Designing a nanobody against a Streptomyces SnoaL-like domain-containing protein

The surface this nanobody comes to cover runs along the N-terminal helix of a SnoaL-like domain-containing protein from Streptomyces and spreads onto part of another helix, a strand and nearby loops. It mixes leucines and other hydrophobic side chains with charged ones.

Target sequence: MELATVLDRLAVDTLVTEYARAVAGGDPEACRPLCVPGAVLDDPVLDVRQENRGRTVPRPEGRDEGPRPYQHLIVNRRVAFERREGEVGDLAVVDADFVTPMRSNGPGRIADTVRGGRYRMRGVRTAEGWRLSEVVAQEVWQGGASVAGPN

Starting nanobody: QVKLEESGGGSVQTGGSLRLTCAASGRTSDLLLVGWFRQAPGKEREFVSGIVWSIGITGYADSVKGRFTISRDNAKNTVDLQMNSLKPEDTAIYYCAALGLLRSTLRAGAIDYWGQGTQVTVSS

Predicted complex (target, then binder):
């Protein structure tokens, strides 16, 4: 196995992991350094769309509008390279499943709902390393139970 | 921040051996690759050997395959380059080098961290 191939695979896989951590942290600015300007982020788990030169539209401050991601699990990752010449402009594609426990803002509560789906991601090699150019959630589903009762 | 310090350079006759050591300190858990580059007089820095920090996979430039061996000591955070069957064309300043997690390249211009360099001289 060629060293350069291993390095590219590990770098792209790290991008996916760091994206998952950014989503779980609830900070829309944490995704920006992972992405190229103008990256397409069409991901309802992130709760923003980013189609115009890397801008994001964050949630209104100080508002609790229901369950938020607690963890974001991106699994069954399949990384492939559409172009790998060792140069700027190389292209990668990632297919993966995701499962996301969601919580209300109540202390000590377990997940209220679970959201899941599939990702199609694209990465591009820049002069500064690999960056995300596209993240699109597909086949999104949601399940869970209401937490009810006086306690 | 990672700091890299080389040792083990020196002079040797053709056919001899030397062992270089690179000690890494600081936030080494953030590294993807640690390795060695060299620069001969009048030439550009070139890749010699590297090891993927997390999983131990190694790679070598064609000019050194079979003669040089890179290894890592996790307990000491060191990377060693055993250089056997040395030739006069191996004469260079040898630099320890490291890449962070999101970078993927063997080009000198894109390396995140460099050591100070250690001279290796192979006489005829």
């Amino acid at each position: 196995m060629e060293l350069a191939t291993v390095l590219d695979r590990l770098a792209v896989d790290t991008l996916v992991t760091e994206y998952a951590r950014a989503v779980a942290g609830g900070d829309p600015e944490a995704c920006r350094p992972l992405c190229v300007p103008g990256a397409v982020l069409d991901d309802p788990v992130l709760d923003v769309r980013q189609e115009n030169r890397g801008r994001t539209v964050p949630r209104p401050e100080g508002r609790d509008e229901g369950p938020r991601p607690y963890q974001h699990l991106i699994v069954n990752r399949r990384v492939a390279f559409e172009r790998r010449e060792g140069e700027v402009g190389d292209l990668a594609v990632v297919d993966a499943d995701f499962v996301t426990p969601m919580r209300s803002n109540g202390p000590g509560r377990i997940a209220d709902t679970v959201r899941g789906g599939r990702y199609r991601m694209r990465g591009v090699r820049t002069a500064e390393g690999w960056r995300l150019s596209e993240v699109v959630a597909q086949e999104v589903w949601q399940g869970g139970a209401s937490v009810a009762g006086p306690n | 921040q990672v700091k890299l310090e080389e040792s083990g350079g020196g002079s040797v006759q053709t056919g001899g051996s030397l062992r270089l050591t690179c000690a890494a300190s600081g936030r080494t858990s953030d590294l993807l690759l640690v390795g060695w580059f060299r620069q001969a007089p009048g030439k550009e820095r070139e890749f010699v050997s590297g090891i993927v920090w997390s999983i131990g996979i190694t790679g070598y430039a064609d000019s050194v395959k079979g003669r040089f061996t890179i290894s890592r000591d996790n307990a000491k955070n060191t990377v060693d380059l055993q250089m056997n069957s040395l030739k006069p064309e191996d004469t260079a300043i040898y630099y320890c080098a490291a890449l962070g997690l999101l970078r993927s390249t063997l080009r000198a211009g894109a390396i995140d961290y460099w050591g100070q360099g250690t001279q290796v001289t192979v006489s005829s």

All structures and binding effects here are inferred by computation, and none has been measured. Numbering is sequential along each chain and follows no antibody scheme. Each mutant is built on and compared with the working design, meaning the best one so far. At first that is the starting nanobody, which has no reliable predicted position on the target.

1. This mutant has valine in place of Ser104, in the binder's CDR3. If I had to sum up the prediction in a word, it'd be worse. Neither version settles convincingly on the target, so there are no contacts to explain the drop. Ser104 stays.

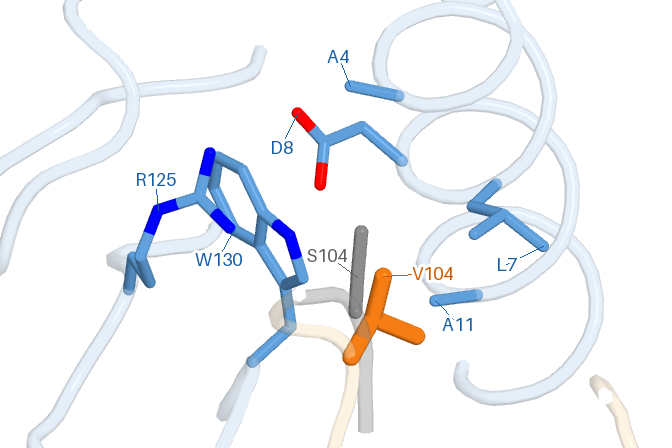
Valine in place of binder Ser104, with the old side chain gray, the new one orange and target residues, including Leu7, Asp8, Arg125 and Trp130, blue. Throughout, dashed lines are the polar contacts of just the one model drawn; the text follows the consensus of the predictions, so the two can differ.

2. Once threonine is introduced in place of Ile55 in CDR2, the nanobody becomes a weaker binder in the prediction. Threonine keeps the branched shape but is smaller and more polar. With both placements uncertain, I can't tie that to any part of the target, and Ile55 is kept.

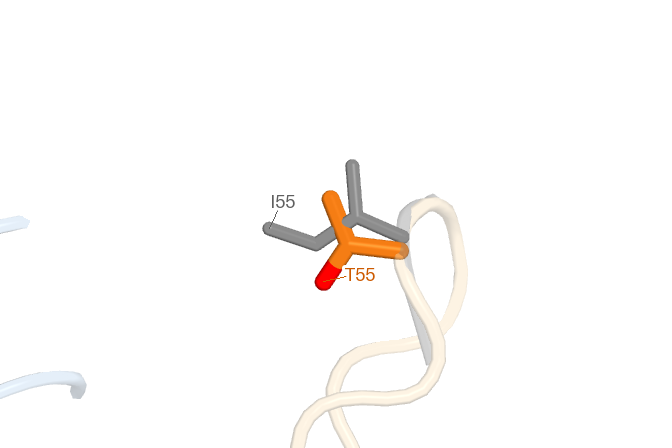
Threonine in place of binder Ile55, with the old binder laid onto the new pose.

3. Predicted binding after putting methionine in place of Leu102, in CDR3, is weaker. A flexible, unbranched hydrophobic side chain leaves the nanobody still without a dependable binding mode, so the cause is unclear. The working design is unchanged.

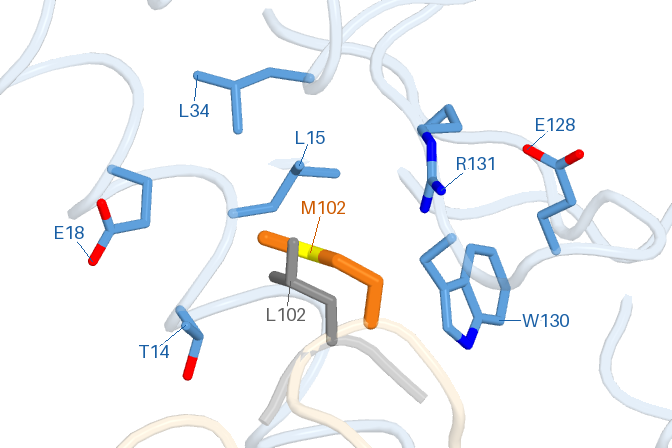
Methionine in place of binder Leu102, near target Thr14, Leu15, Glu18, Leu34 and Trp130.

4. At the same position, this mutant has asparagine in place of Leu102. In a word, the computed result is worse. This small polar amide doesn't yield a trustworthy complex either, and the starting sequence remains the working design.

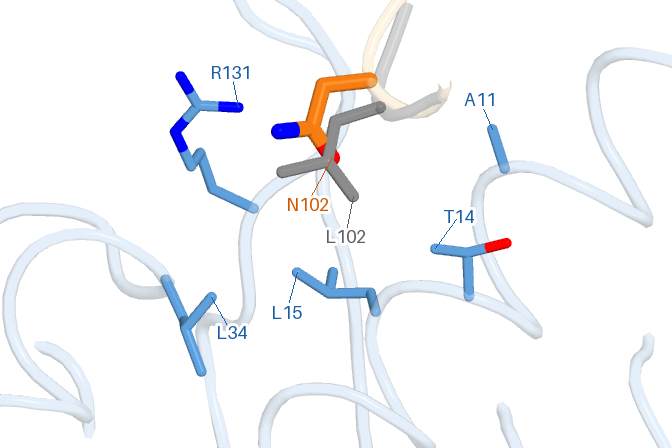
Asparagine in place of binder Leu102, near target Ala11, Thr14, Leu15 and Leu34.

5. Once phenylalanine goes in place of Leu102, the nanobody is predicted to become a far tighter binder. It now has a well-defined position, with Phe102 resting against target Thr14, Leu15, Glu18 and Leu34 and its backbone hydrogen-bonded to the backbone of target Trp130. My inference is that a broad, rigid ring fills this largely hydrophobic patch in a way that leucine, methionine and asparagine cannot, holding the loop where the backbones can pair. Phe102 is carried forward.

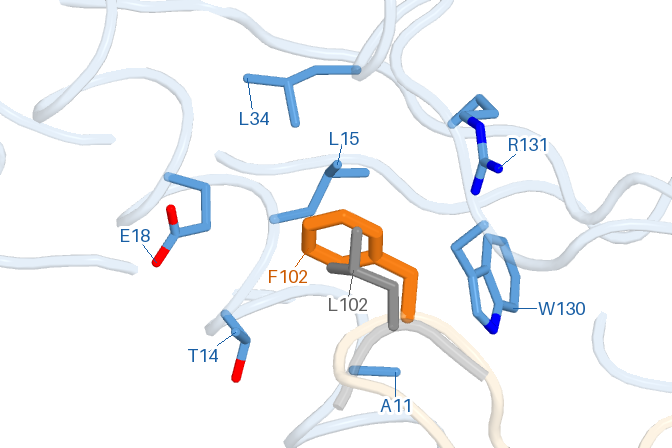
Phenylalanine in place of binder Leu102, near target Thr14, Leu15, Glu18, Leu34 and Trp130.

6. Modelled binding after putting threonine in place of Leu101, next door in CDR3, is far weaker. Leu101 lies against target Thr14 and Glu18, whereas the mutant can no longer be placed with confidence. In this working design, leucine may help seat the loop in a way that the shorter, more polar threonine can't. Leu101 stays.

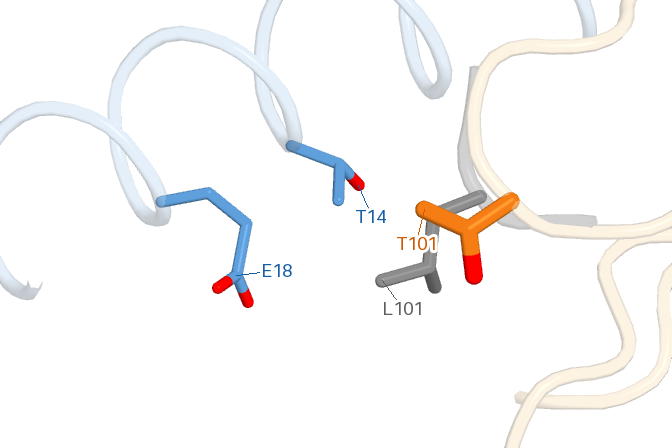
Threonine in place of binder Leu101, beside target Thr14 and Glu18.

7. If I had to sum up isoleucine in place of Leu101, it'd be far worse, as predicted binding goes. Isoleucine still meets target Thr14 but misses Glu18. Elsewhere, binder Leu32 loses contact with target Ala11, and binder Arg107 loses its hydrogen bond to the backbone of target Gly86. Hydrophobicity hardly changes, so branching closer to the backbone may be disturbing the fit. The mutation is dropped.

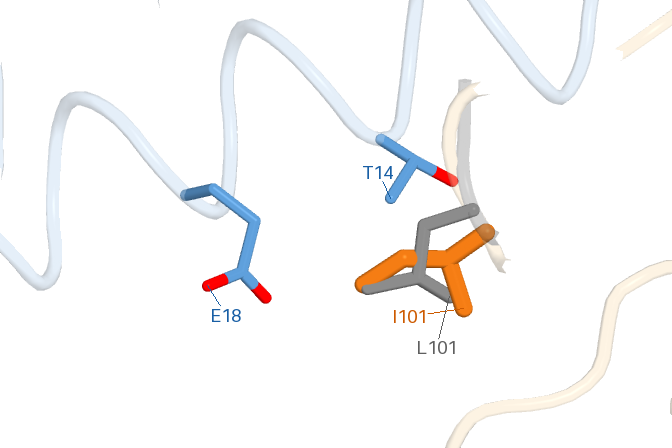
Isoleucine in place of binder Leu101, beside target Thr14 and Glu18.

8. Once alanine is introduced in place of Ser104, the nanobody is expected to bind far more weakly. In the working design, Ser104 nestles against target Leu7 and Asp8 and hydrogen-bonds to Asp8, Arg125 and Trp130. With alanine, no reliable binding mode remains. Since the only difference is a hydroxyl, that polar network is the likely reason, and serine is retained.

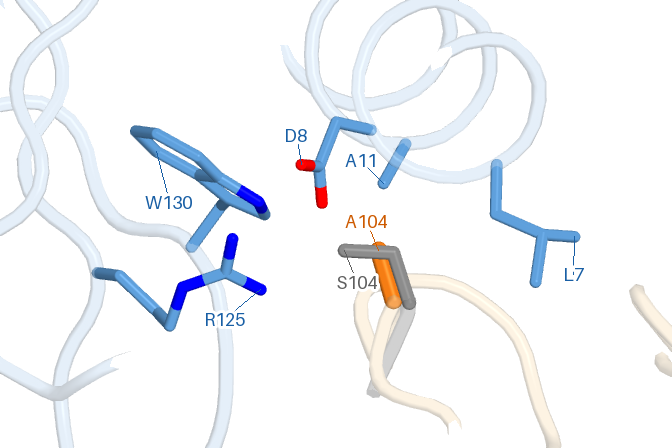
Alanine in place of binder Ser104, near target Leu7, Asp8, Arg125 and Trp130.

9. Computed binding after putting phenylalanine in place of Leu101 is far weaker. Leucine's contacts with target Thr14 and Glu18 give way to an uncertain placement of the whole nanobody. The ring that suits position 102 may be the wrong shape one residue earlier, so Leu101 stays.

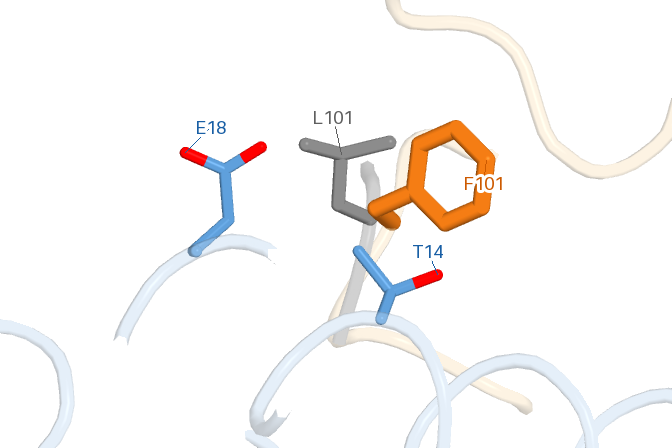
Phenylalanine in place of binder Leu101, beside target Thr14 and Glu18.

10. This mutant has glutamine in place of Leu32, in CDR1. My one-word summary of the prediction is better. Leucine sits against target Leu7, Leu10 and Ala11. Glutamine keeps only the Leu7 contact but adds a hydrogen bond to that residue's backbone. A directional bond plausibly outweighs the lost hydrophobic contact, while glutamine's methylene groups can still lean on the helix. Gln32 joins the working design.

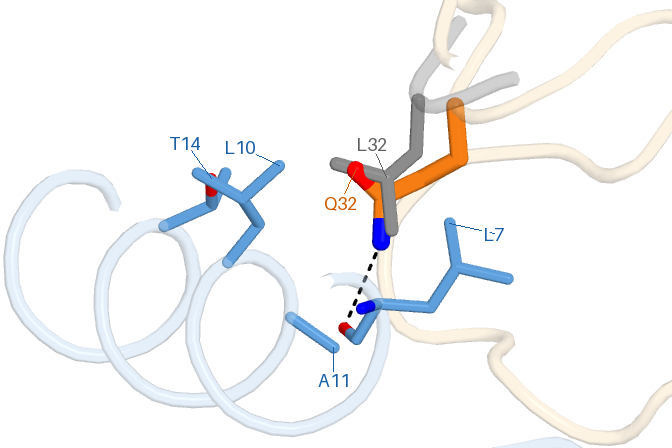
Glutamine in place of binder Leu32, near target Leu7, Leu10, Ala11 and Thr14.

11. Once tryptophan stands in place of Arg107 in CDR3, the modelled nanobody becomes a far weaker binder. Arginine reaches a target loop, hydrogen-bonding to the backbone of Gly86 and forming a salt bridge with Glu87. Tryptophan makes no lasting contact, presumably because it lacks both the positive charge and the flexible reach. Arg107 is kept.

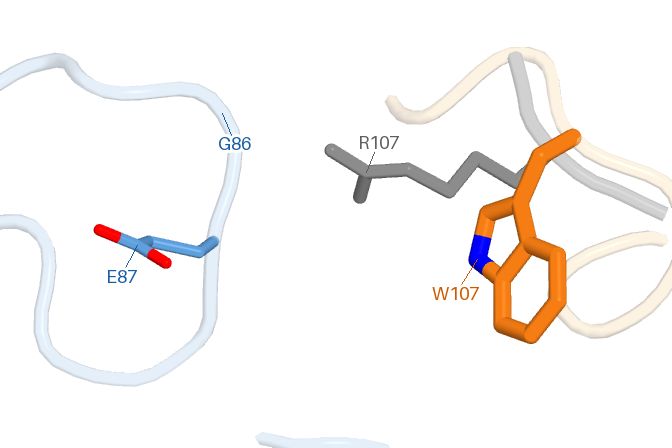
Tryptophan in place of binder Arg107, near target Gly86 and Glu87.

12. Predicted binding after putting serine in place of Asp112, also in CDR3, is stronger. Neither residue touches the target consistently, and the contact changes lie elsewhere. Binder Gln32 shifts its packing from target Leu7 to Ala11, binder Val52 picks up Leu7, and binder Arg103 loses a hydrogen bond to the backbone of target Ala127. An indirect effect of loop shape or charge is possible, but the contacts don't settle it. Ser112 is carried forward.

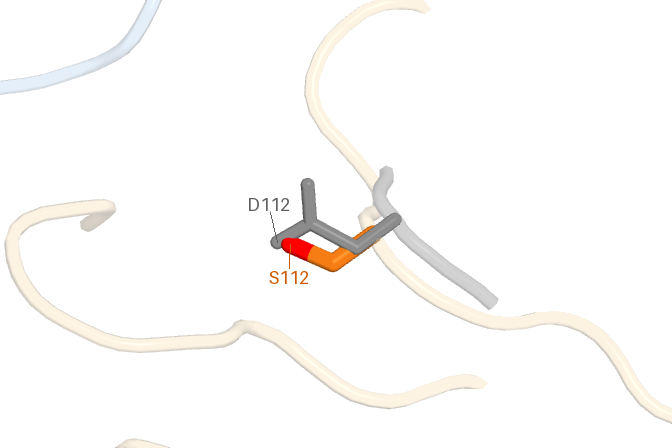
Serine in place of binder Asp112, with no target residue close enough to draw.

13. Summed up briefly, the prediction for glutamate in place of Leu99, in CDR3, is far worse. Leucine only grazes target Leu7, yet the mutant has no dependable position on the target. So light a contact hardly explains so large a drop. Leu99 may support the loop itself, or a charge may be costly this close to a hydrophobic surface. Leucine stays.

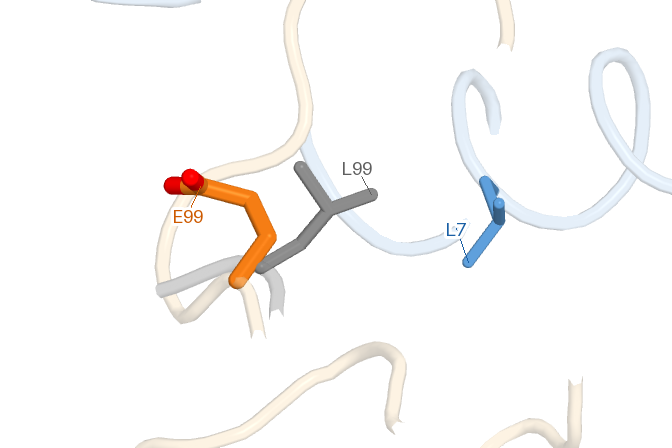
Glutamate in place of binder Leu99, near target Leu7, with the mutant laid onto the earlier design's pose.

14. Once valine is introduced in place of Ile55, the nanobody is predicted to bind neither appreciably tighter nor weaker. Isoleucine rests on target Leu10, while the shorter valine just brushes it, suggesting that close packing here contributes little. The working design keeps Ile55.

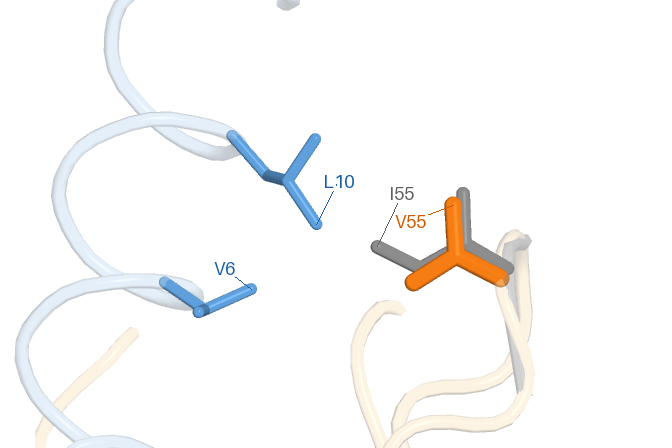
Valine in place of binder Ile55, near target Val6 and Leu10.

15. Expected binding after putting serine in place of Leu101 is about the same. By now Leu101 only skims target Thr14. Serine has no persistent target contact, while binder Val52 gains one with target Val6. The damaging mutations at 101 came before Gln32 and Ser112, so the interface may now depend less on this position. Alternatively, a small unbranched residue may fit where threonine, isoleucine and phenylalanine don't. Leu101 is retained.

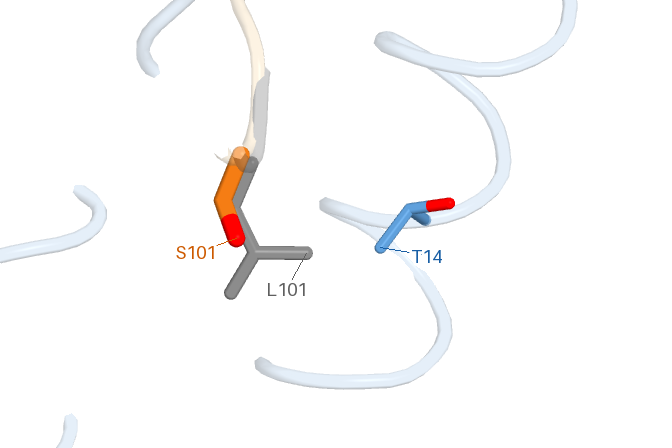
Serine in place of binder Leu101, beside target Thr14.

16. If I had to give tyrosine in place of Ile55 one word, going by the prediction, it'd be neutral. Tyrosine lies on target Leu10 as isoleucine does, while binder Gln32 loses its hydrogen bond to the target's Leu7 backbone and its contact with Ala11. The contacts don't show what offsets those losses, which cautions against treating that bond as essential. Ile55 stays.

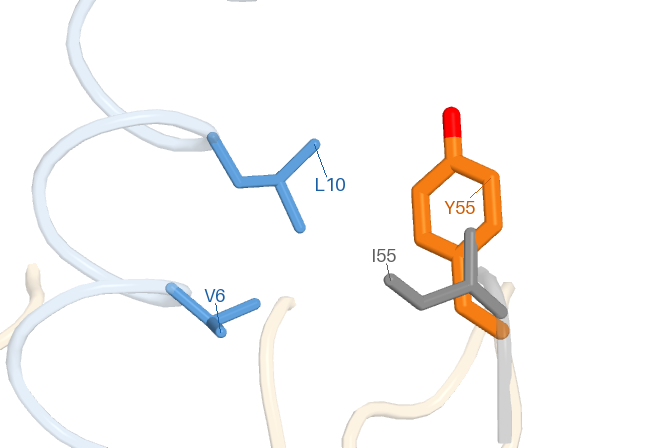
Tyrosine in place of binder Ile55, near target Val6 and Leu10.

The best design overall has glutamine in place of Leu32, phenylalanine in place of Leu102 and serine in place of Asp112. It is predicted to bind far better than the starting nanobody, with a confidently modelled interface.

Final sequence: QVKLEESGGGSVQTGGSLRLTCAASGRTSDLQLVGWFRQAPGKEREFVSGIVWSIGITGYADSVKGRFTISRDNAKNTVDLQMNSLKPEDTAIYYCAALGLFRSTLRAGAISYWGQGTQVTVSS

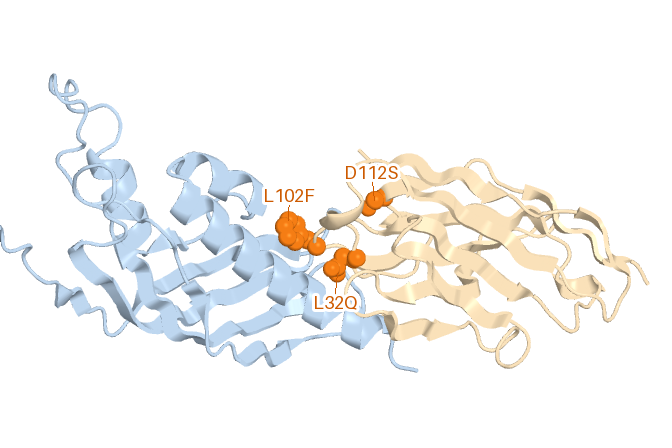
The whole final complex, with the target pale blue, the binder pale orange and the side chains of binder Gln32, Phe102 and Ser112 as orange spheres.

So what does this target want? The predictions favor an interface anchored by CDR3. That means an aromatic ring at binder position 102, against target Thr14, Leu15, Glu18, Leu34 and Trp130; serine's small hydroxyl side chain at 104, for target Asp8, Arg125 and Trp130; and a long, positive hydrogen-bond donor at 107, reaching the backbone of target Gly86. In CDR1 they favor glutamine over leucine at 32, and away from the contact surface, serine over aspartate at 112.

Other modelled contacts are untested by mutation. Binder Arg103 forms a salt bridge with target Glu128, and binder Thr105 hydrogen-bonds to target Arg125. The binder's hydrophobic Leu33, Phe47, Val52, Ile57 and Leu106 together cover target Leu3, Val6 and Leu7.

The predictions argue against losing the hydroxyl at 104, or placing tryptophan at 107, glutamate at 99, or methionine or asparagine at 102. Position 55 accepts valine or tyrosine in the final design, though threonine fares worse in the starting one. At 101, leucine is the safest choice: serine is tolerated in the final design, but threonine, phenylalanine and even isoleucine are predicted to be very costly in an earlier one.